# Refining a minibinder against an Enteroscipio rubneri histidine kinase

The target is a histidine kinase from Enteroscipio rubneri, or possibly one domain of it.

Target sequence: MELYERLAIKFLDDRHVEALLRRIEAGDSEAAYREAHSLKGVAGNLSFSALYRQASALSDALCAGDLGSARALMPQLLRVYDDVVSMLEPCRQGERSSDALVRDAEQRAEDDRRHRLSSERIGA

Starting binder: NKFSEEERREIFNFILDVLSYILKLMRASGKYSKELLERLHKALDWLDDIDEKSKEGFEEIFRELAEILKKIEKNQ

This is the structural model for those sequences.
């Protein structure tokens, strides 16, 4: 199994998001920050750009101790995380190469950027 | 002689972060050595059994990761 695939699978099995939710609900902004910062780091290193952006925003809010903003950010982070899980499911079945996974993640990030630019041009 | 379950989870996350960072550096440089890839695969093997590791075992993996990082940064 390729190195990228092994790292991505271990990332999914770690249940970062459950631990993150628990620490935010407990009001432990320092522990939640450590979880969010770790999530951000790994997401960035593995080219999960949408997850990286959500984890980065969450990390910033938690660093400032702003649990209200952190709670408000969690629903979108969970949606983006579920997208990563879905993208990696074929890899967990032993079907696809790491190059395909990285390319797909980068393409989704590029598509999202182009969509925002198109909306801005229309003036919506 | 072992870290707590909570401590092991935090260390697991730290090691994943380091390994993913190393992979990012290797991809950015385009320089892949067979030795380096083997050492990274062994580090991932180590994680599969993290709940069985002694504190001394953790010290050994931290030293190994530090050595890998030094080697990569010198090869920029």
């Amino acid at each position: 199994m390729e190195l990228y695939e092994r790292l991505a699978i271990k990332f999914l099995d770690d249940r970062h998001v459950e631990a993150l939710l628990r620490r935010i609900e407990a009001g432990d902004s320092e522990a939640a920050y450590r979880e969010a910062h770790s999530l951000k780091g790994v997401a960035g290193n593995l080219s999960f750009s949408a997850l990286y952006r959500q984890a980065s925003a969450l990390s910033d809010a938690l660093c400032a101790g702003d649990l209200g903003s952190a709670r408000a950010l969690m629903p979108q982070l969970l949606r983006v995380y579920d997208d990563v899980v879905s993208m990696l499911e074929p890899c967990r079945q032993g079907e696809r190469s790491s190059d395909a996974l990285v390319r797909d993640a980068e393409q989704r990030a590029e598509d999202d950027r182009r969509h925002r630019l198109s909306s801005e041009r229309i003036g919506a | 002689n072992k870290f707590s379950e909570e401590e092991r989870r935090e260390i697991f996350n730290f090691i994943l972060d380091v390994l993913s960072y190393i992979l990012k550096l290797m991809r950015a440089s385009g320089k892949y050595s067979k030795e380096l890839l083997e050492r990274l695969h062994k580090a991932l093997d180590w994680l599969d059994d993290i709940d069985e590791k002694s504190k001394e075992g953790f010290e050994e993996i931290f030293r190994e990761l530090a050595e890998i990082l030094k080697k990569i940064e010198k090869n920029q």

All structures and binding effects described here are computed predictions, not measurements.

## Step 1: Y21F/L40F

Binder Y21, on the first helix, grazes the target's N45, while L40, on the second, rests against the target's L3. The variant is a poorer predicted binder, so the starting design remains the incumbent, the best design so far.

Both phenylalanines keep those contacts, but binder F12 leaves the target's K10 and N13 loses its hydrogen bond to the target's H16. A bulkier residue 40 may shift the helices, though either replacement could be responsible.

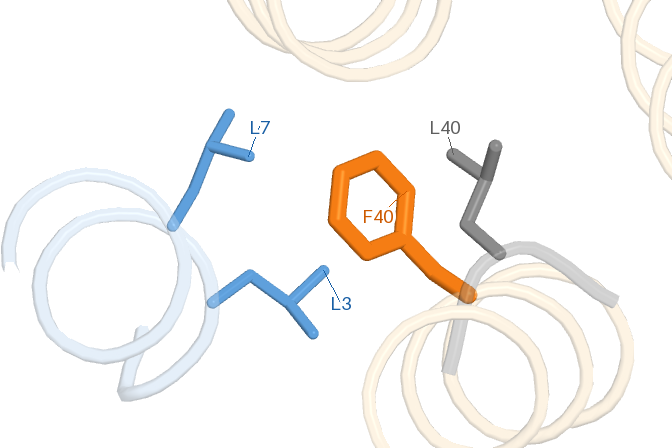
L40F beside target L3 and L7, with the old side chain gray, the new one orange and target residues blue. The close-ups each come from a single predicted structure, whose polar contacts are dashed; the description keeps to bonds found in a majority of the models.

## Step 2: L19K/K24Q

On the first helix, L19 touches the target's L7 and K24 lies along its N45. Predicted binding is sharply reduced.

The model cannot place this variant with confidence. A charge against a hydrophobic leucine is a plausible cause, but K24Q may also contribute.

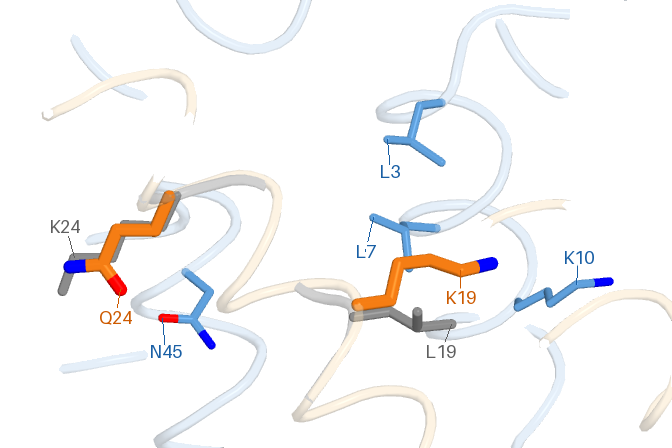
L19K/K24Q overlaid on the incumbent's pose, with target L3, L7, K10 and N45.

## Step 3: K24T/D45Q

Binder K24 contacts the target's N45, and D45, on the second helix, forms a salt bridge with the target's R6. Together these replacements are expected to hurt badly.

No reliable complex emerges. Glutamine lacks the charge for that bridge, and threonine lacks lysine's reach, so either loss could matter.

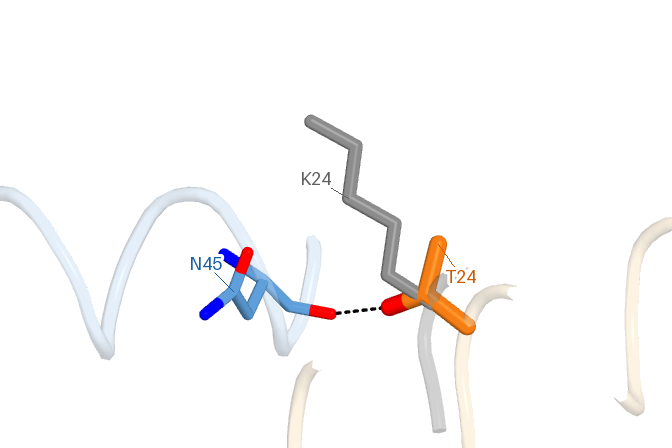
K24T beside target N45.

## Step 4: N13S/S20T

Binder N13 hydrogen-bonds to the target's H16 and touches its S38. Further along the first helix, S20 hydrogen-bonds to the target's N45 and nestles against L46. Predicted binding is essentially unchanged, and the incumbent stays.

S13 bonds to the target's D14 instead, while T20 keeps serine's contacts and adds the target's L7. Binder L16 gains the target's V42, but L44 and L47 lose its K10. These gains and losses may cancel.

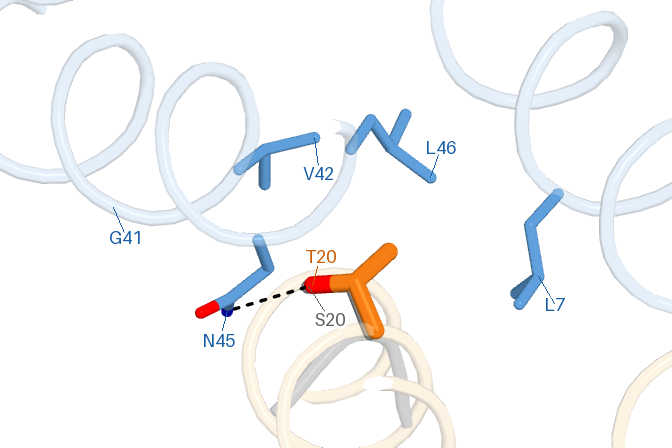
S20T among target L7, G41, V42, N45 and L46.

## Step 5: H41Y

From the second helix, H41 leans on the target's L3 and hydrogen-bonds with its R6, including through the backbone. With tyrosine here, the design is much less likely to bind, by the model.

Its placement on the target becomes uncertain. Losing histidine's bonding geometry may be the cost in this sequence, but there is no dependable structure to confirm that.

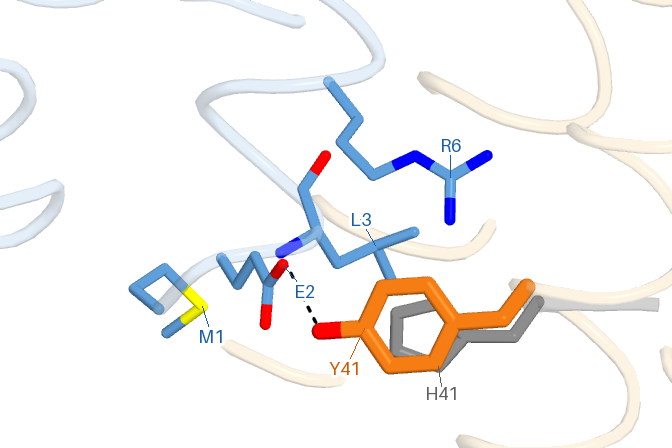
H41Y near target M1, E2, L3 and R6.

## Step 6: D17E

D17, midway along the first helix, makes a backbone hydrogen bond with the target's N45. The replacement is predicted to stabilize the complex, and this variant becomes the incumbent.

E17 retains the bond and also meets the target's V42, although binder N13 no longer bonds to the target's H16. Glutamate's extra methylene probably supplies nonpolar contact without changing the charge, and glutamate also suits helices better than aspartate does.

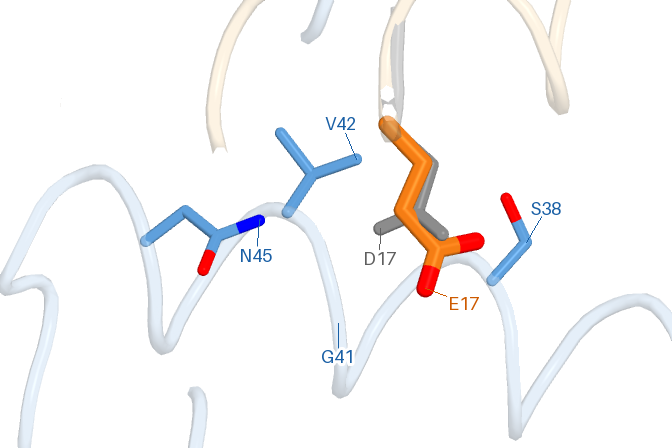
D17E with target S38, G41, V42 and N45.

## Step 7: L40D

Binder L40 makes a leucine-to-leucine contact with the target's L3. The aspartate variant is a far poorer predicted binder.

The model finds no convincing arrangement for it. Aspartate presumably removes nonpolar surface and puts a charge where shedding water is costly.

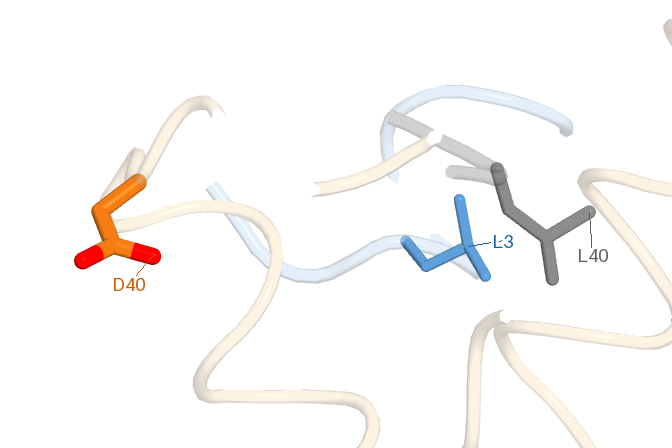
L40D superimposed on the incumbent's pose, next to target L3.

## Step 8: E10R/Y21M

E10, early in the first helix, forms a salt bridge with the target's R34, while Y21 only brushes its N45. The pair is predicted to destabilize the complex severely.

R10 now brings a positive charge close to the target's R34, and M21 has no lasting partner. Binder N13 regains its bond to the target's H16, but R9 and E17 lose theirs to D14 and N45, respectively. Turning attraction into repulsion is the likeliest explanation, though it is not tested alone.

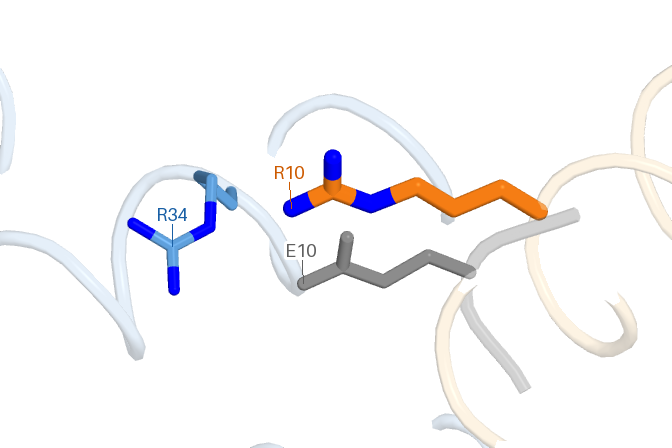
E10R beside target R34.

## Step 9: L44N

L44, on the second helix, sits against the target's R6, L7 and K10. Asparagine here is expected to hurt greatly.

The binding mode is no longer well defined. Leucine can cover both the target's L7 and the hydrocarbon stems of its basic neighbors, a job for which a polar amide seems poorly suited.

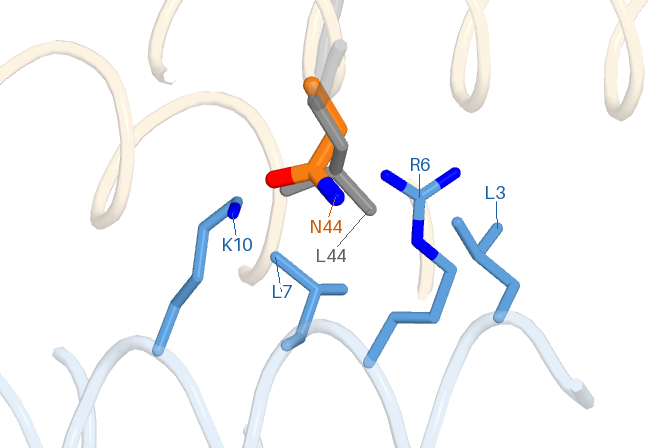
L44N overlaid on the incumbent's pose, with target L3, R6, L7 and K10.

## Step 10: S20H

Binder S20 tucks against the target's N45 and L46, hydrogen-bonding to the former. By the model, histidine makes binding far less likely.

No trustworthy complex is predicted. Since threonine is accommodated in step 4, the site probably has room for an extra methyl group but not a ring.

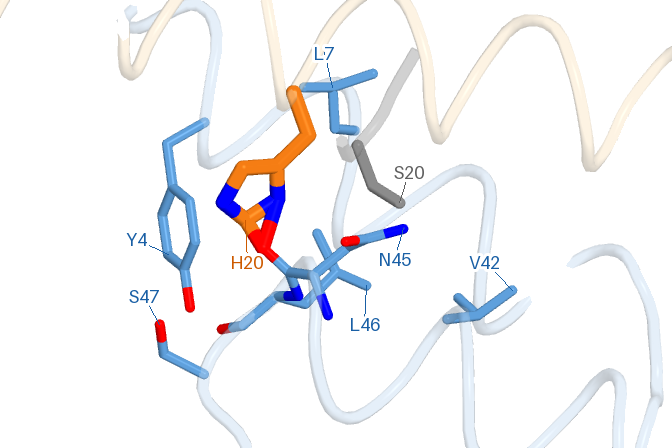
S20H among target Y4, L7, V42, N45, L46 and S47.

## Step 11: L16S

L16, in the middle of the first helix, presses against the target's K10 and F11. Predicted binding is greatly reduced.

S16 keeps only the target's F11, and binder E17 loses its bond to the target's N45. Binder F12 and L44 pick up the target's F11 and L3, respectively, apparently without compensating. Serine likely leaves a hydrophobic space underfilled.

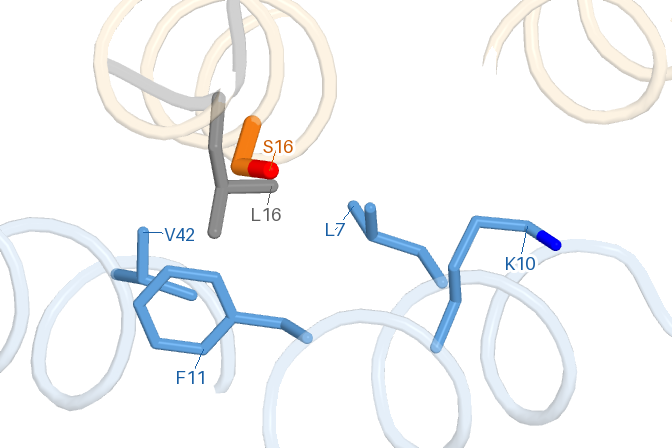
L16S with target L7, K10, F11 and V42.

## Step 12: F12M/S20N

In the incumbent, F12 lies against the target's D14, and S20 meets its N45 and L46 with a hydrogen bond to N45. The result is a much poorer predicted binder.

The model cannot settle on how it docks. Asparagine may crowd the small site at position 20, as histidine seems to, but losing the aromatic ring at position 12 could matter too.

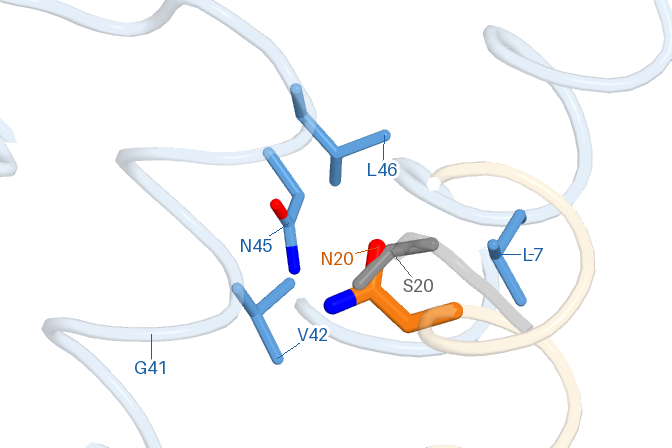
S20N among target L7, G41, V42, N45 and L46.

## Step 13: L44K

Binder L44 spans the target's R6, L7 and K10. Lysine is predicted to destabilize the complex heavily.

Its docking is unresolved. Like asparagine, lysine gives up a branched hydrophobic side chain, and it probably also suffers repulsion from the target's R6 and K10.

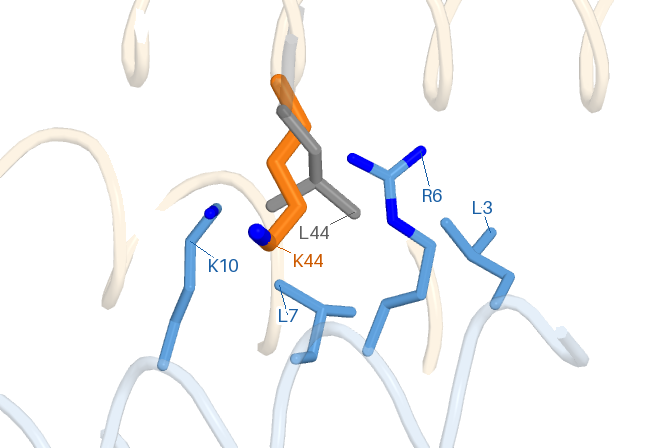
L44K superimposed on the incumbent's pose, with target L3, R6, L7 and K10.

## Step 14: L23I/R27K

Late in the first helix, L23 contacts the target's L3, Y4 and L7, whereas R27 has no persistent partner in the incumbent. This combination is expected to hurt.

I23 keeps the same neighbors and K27 skims the target's Y4, but binder E17 loses its bond to the target's N45. Isoleucine's branch near the backbone might alter the fit, although the contacts do not reveal which replacement is responsible.

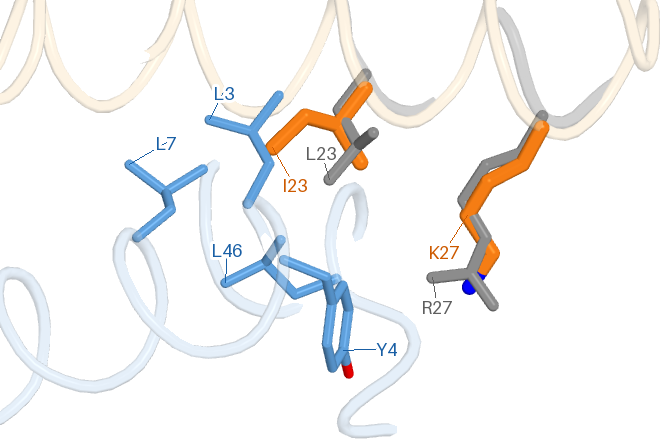
L23I/R27K near target L3, Y4, L7 and L46.

## Step 15: N13S/L23Y

Binder N13 now simply touches the target's H16, and L23 covers its L3, Y4 and L7. Predicted binding is improved, and the variant takes over as incumbent.

S13 hydrogen-bonds to the target's D14, while Y23 keeps leucine's partners. Binder L16 gains the target's L7 and V42, as L19 loses L7 and L44 loses K10. The aromatic ring may cover the hydrophobic patch more fully. N13S brings no net gain alongside S20T in step 4, but neither replacement here is tested alone, so the credit stays with the pair.

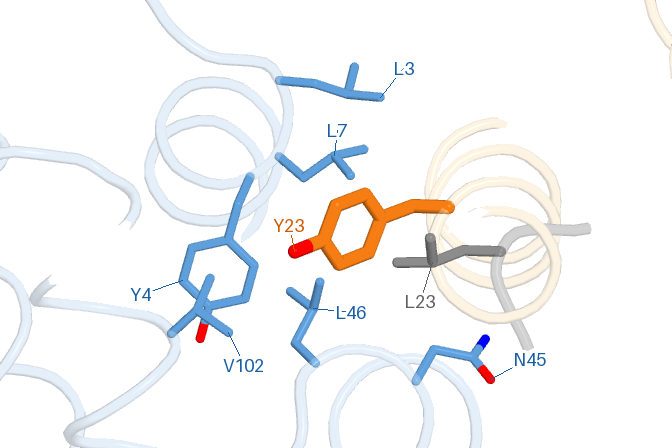
L23Y with target L3, Y4, L7, N45, L46 and V102.

## Step 16: S13P/L47I

S13 bonds to the target's D14, and L47, on the second helix, rests on its K10. The model rates this variant far less likely to bind.

P13 touches the target's H16 but gives up the D14 bond, while I47 keeps its partner. Proline has no hydroxyl and tends to distort helices, making it the stronger suspect.

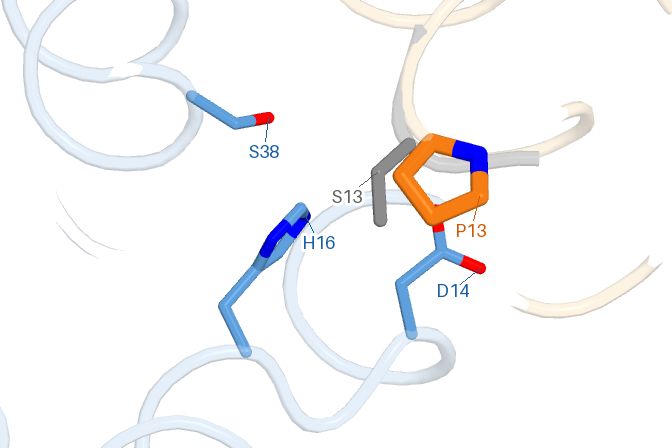
S13P near target D14, H16 and S38.

## Step 17: L16M

Binder L16 is now surrounded by the target's L7, K10, F11 and V42. Methionine yields a poorer predicted binder.

M16 reaches all the same residues, and binder D48 gains a salt bridge with the target's R6. However, S13 loses its bond to the target's D14, and E17 leaves its G41. Leucine's branched shape may seat the helix better than a flexible, linear chain does.

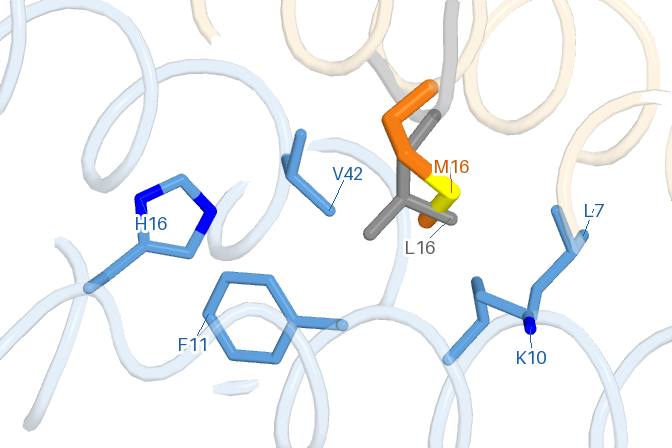
L16M among target L7, K10, F11, H16 and V42.

## Step 18: L16M/H41Y

Binder L16 fills the site formed by the target's L7, K10, F11 and V42, while H41 touches its L3 and R6 and hydrogen-bonds with R6. Predicted binding is reduced.

M16 lacks the target's V42, and binder S13 again loses the target's D14. Y41 touches the target's E2, L3 and R6, trading the R6 bonds for one to the L3 backbone. New contacts from binder Y23, M26 and L44 do not appear to make up the difference. Unlike in step 5, tyrosine finds a place, so its effect seems to depend on the surrounding sequence. L16M alone could account for the decline.

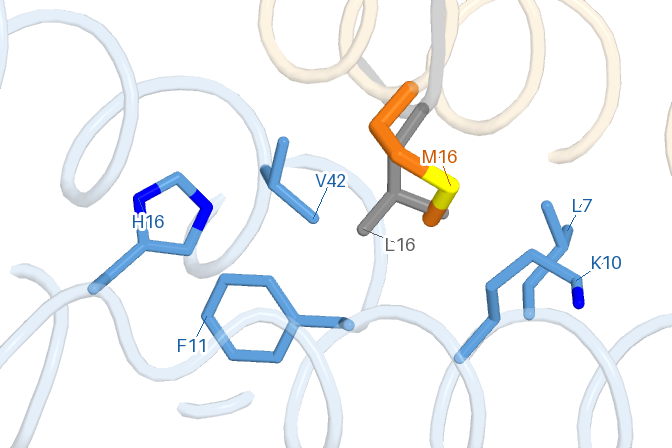
L16M with target L7, K10, F11, H16 and V42.

## Step 19: S20T/K24R

Binder S20 and K24 both contact the target's N45, with S20 also hydrogen-bonding to it and touching L46. The replacements leave predicted binding about the same, so the incumbent is retained.

R24 keeps lysine's contact. T20 preserves serine's interactions and reaches the target's L7, which binder L16 relinquishes. Both changes conserve side-chain chemistry, which probably explains the tolerance.

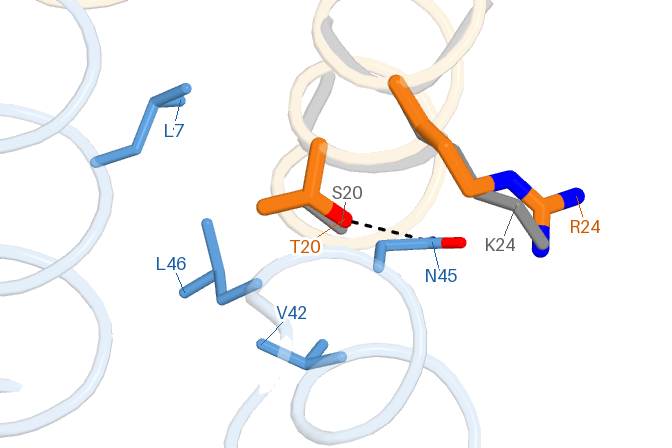
S20T/K24R with target L7, V42, N45 and L46.

## The final design

The best design comes from step 15 and carries N13S/D17E/L23Y. It is a far better predicted binder than the starting design, and its interface is modelled with confidence.

Final binder: NKFSEEERREIFSFILEVLSYIYKLMRASGKYSKELLERLHKALDWLDDIDEKSKEGFEEIFRELAEILKKIEKNQ

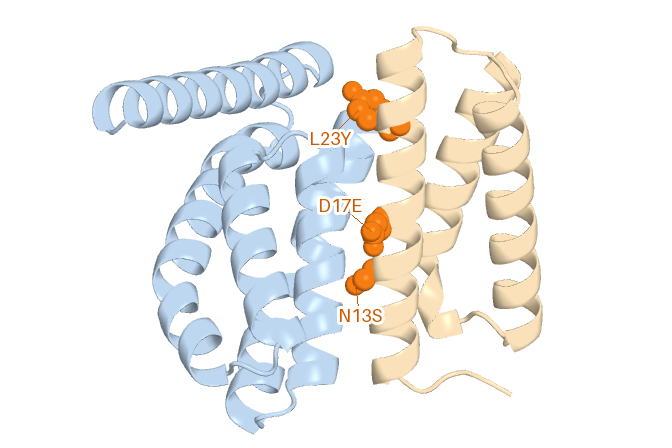
The final complex, with the target pale blue, the binder pale orange and the side chains that differ from the start as orange spheres.

## What this target wants from a binder

The predictions favor hydrophobic coverage of the target's L3, Y4, L7, F11 and V42. Leucine is the preferred residue among those tried at binder positions 16, 40 and 44, where polar or charged replacements are expected to hurt badly. Even methionine falls short at 16. Tyrosine suits position 23, at least together with S13, whose hydroxyl bonds to the target's D14.

Around the target's N45, the model favors glutamate over aspartate at binder position 17 and a small hydroxyl-bearing residue, serine or threonine, at 20. A long basic side chain at 24 is compatible with this site, and histidine is the safer choice at 41.

Complementary charges surround this core. In the final model, binder E6, E10, D45 and D48 pair with the target's R23, R34, R6 and K10, respectively. Binder R9 pairs with the target's D14 and E35, and R27 with its E106. None of these bridges is tested in isolation.

The predictions argue against bulk at binder position 20 and positive charge at 44. On evidence from paired replacements, they also disfavor positive charge at 10 or 19 and proline at 13.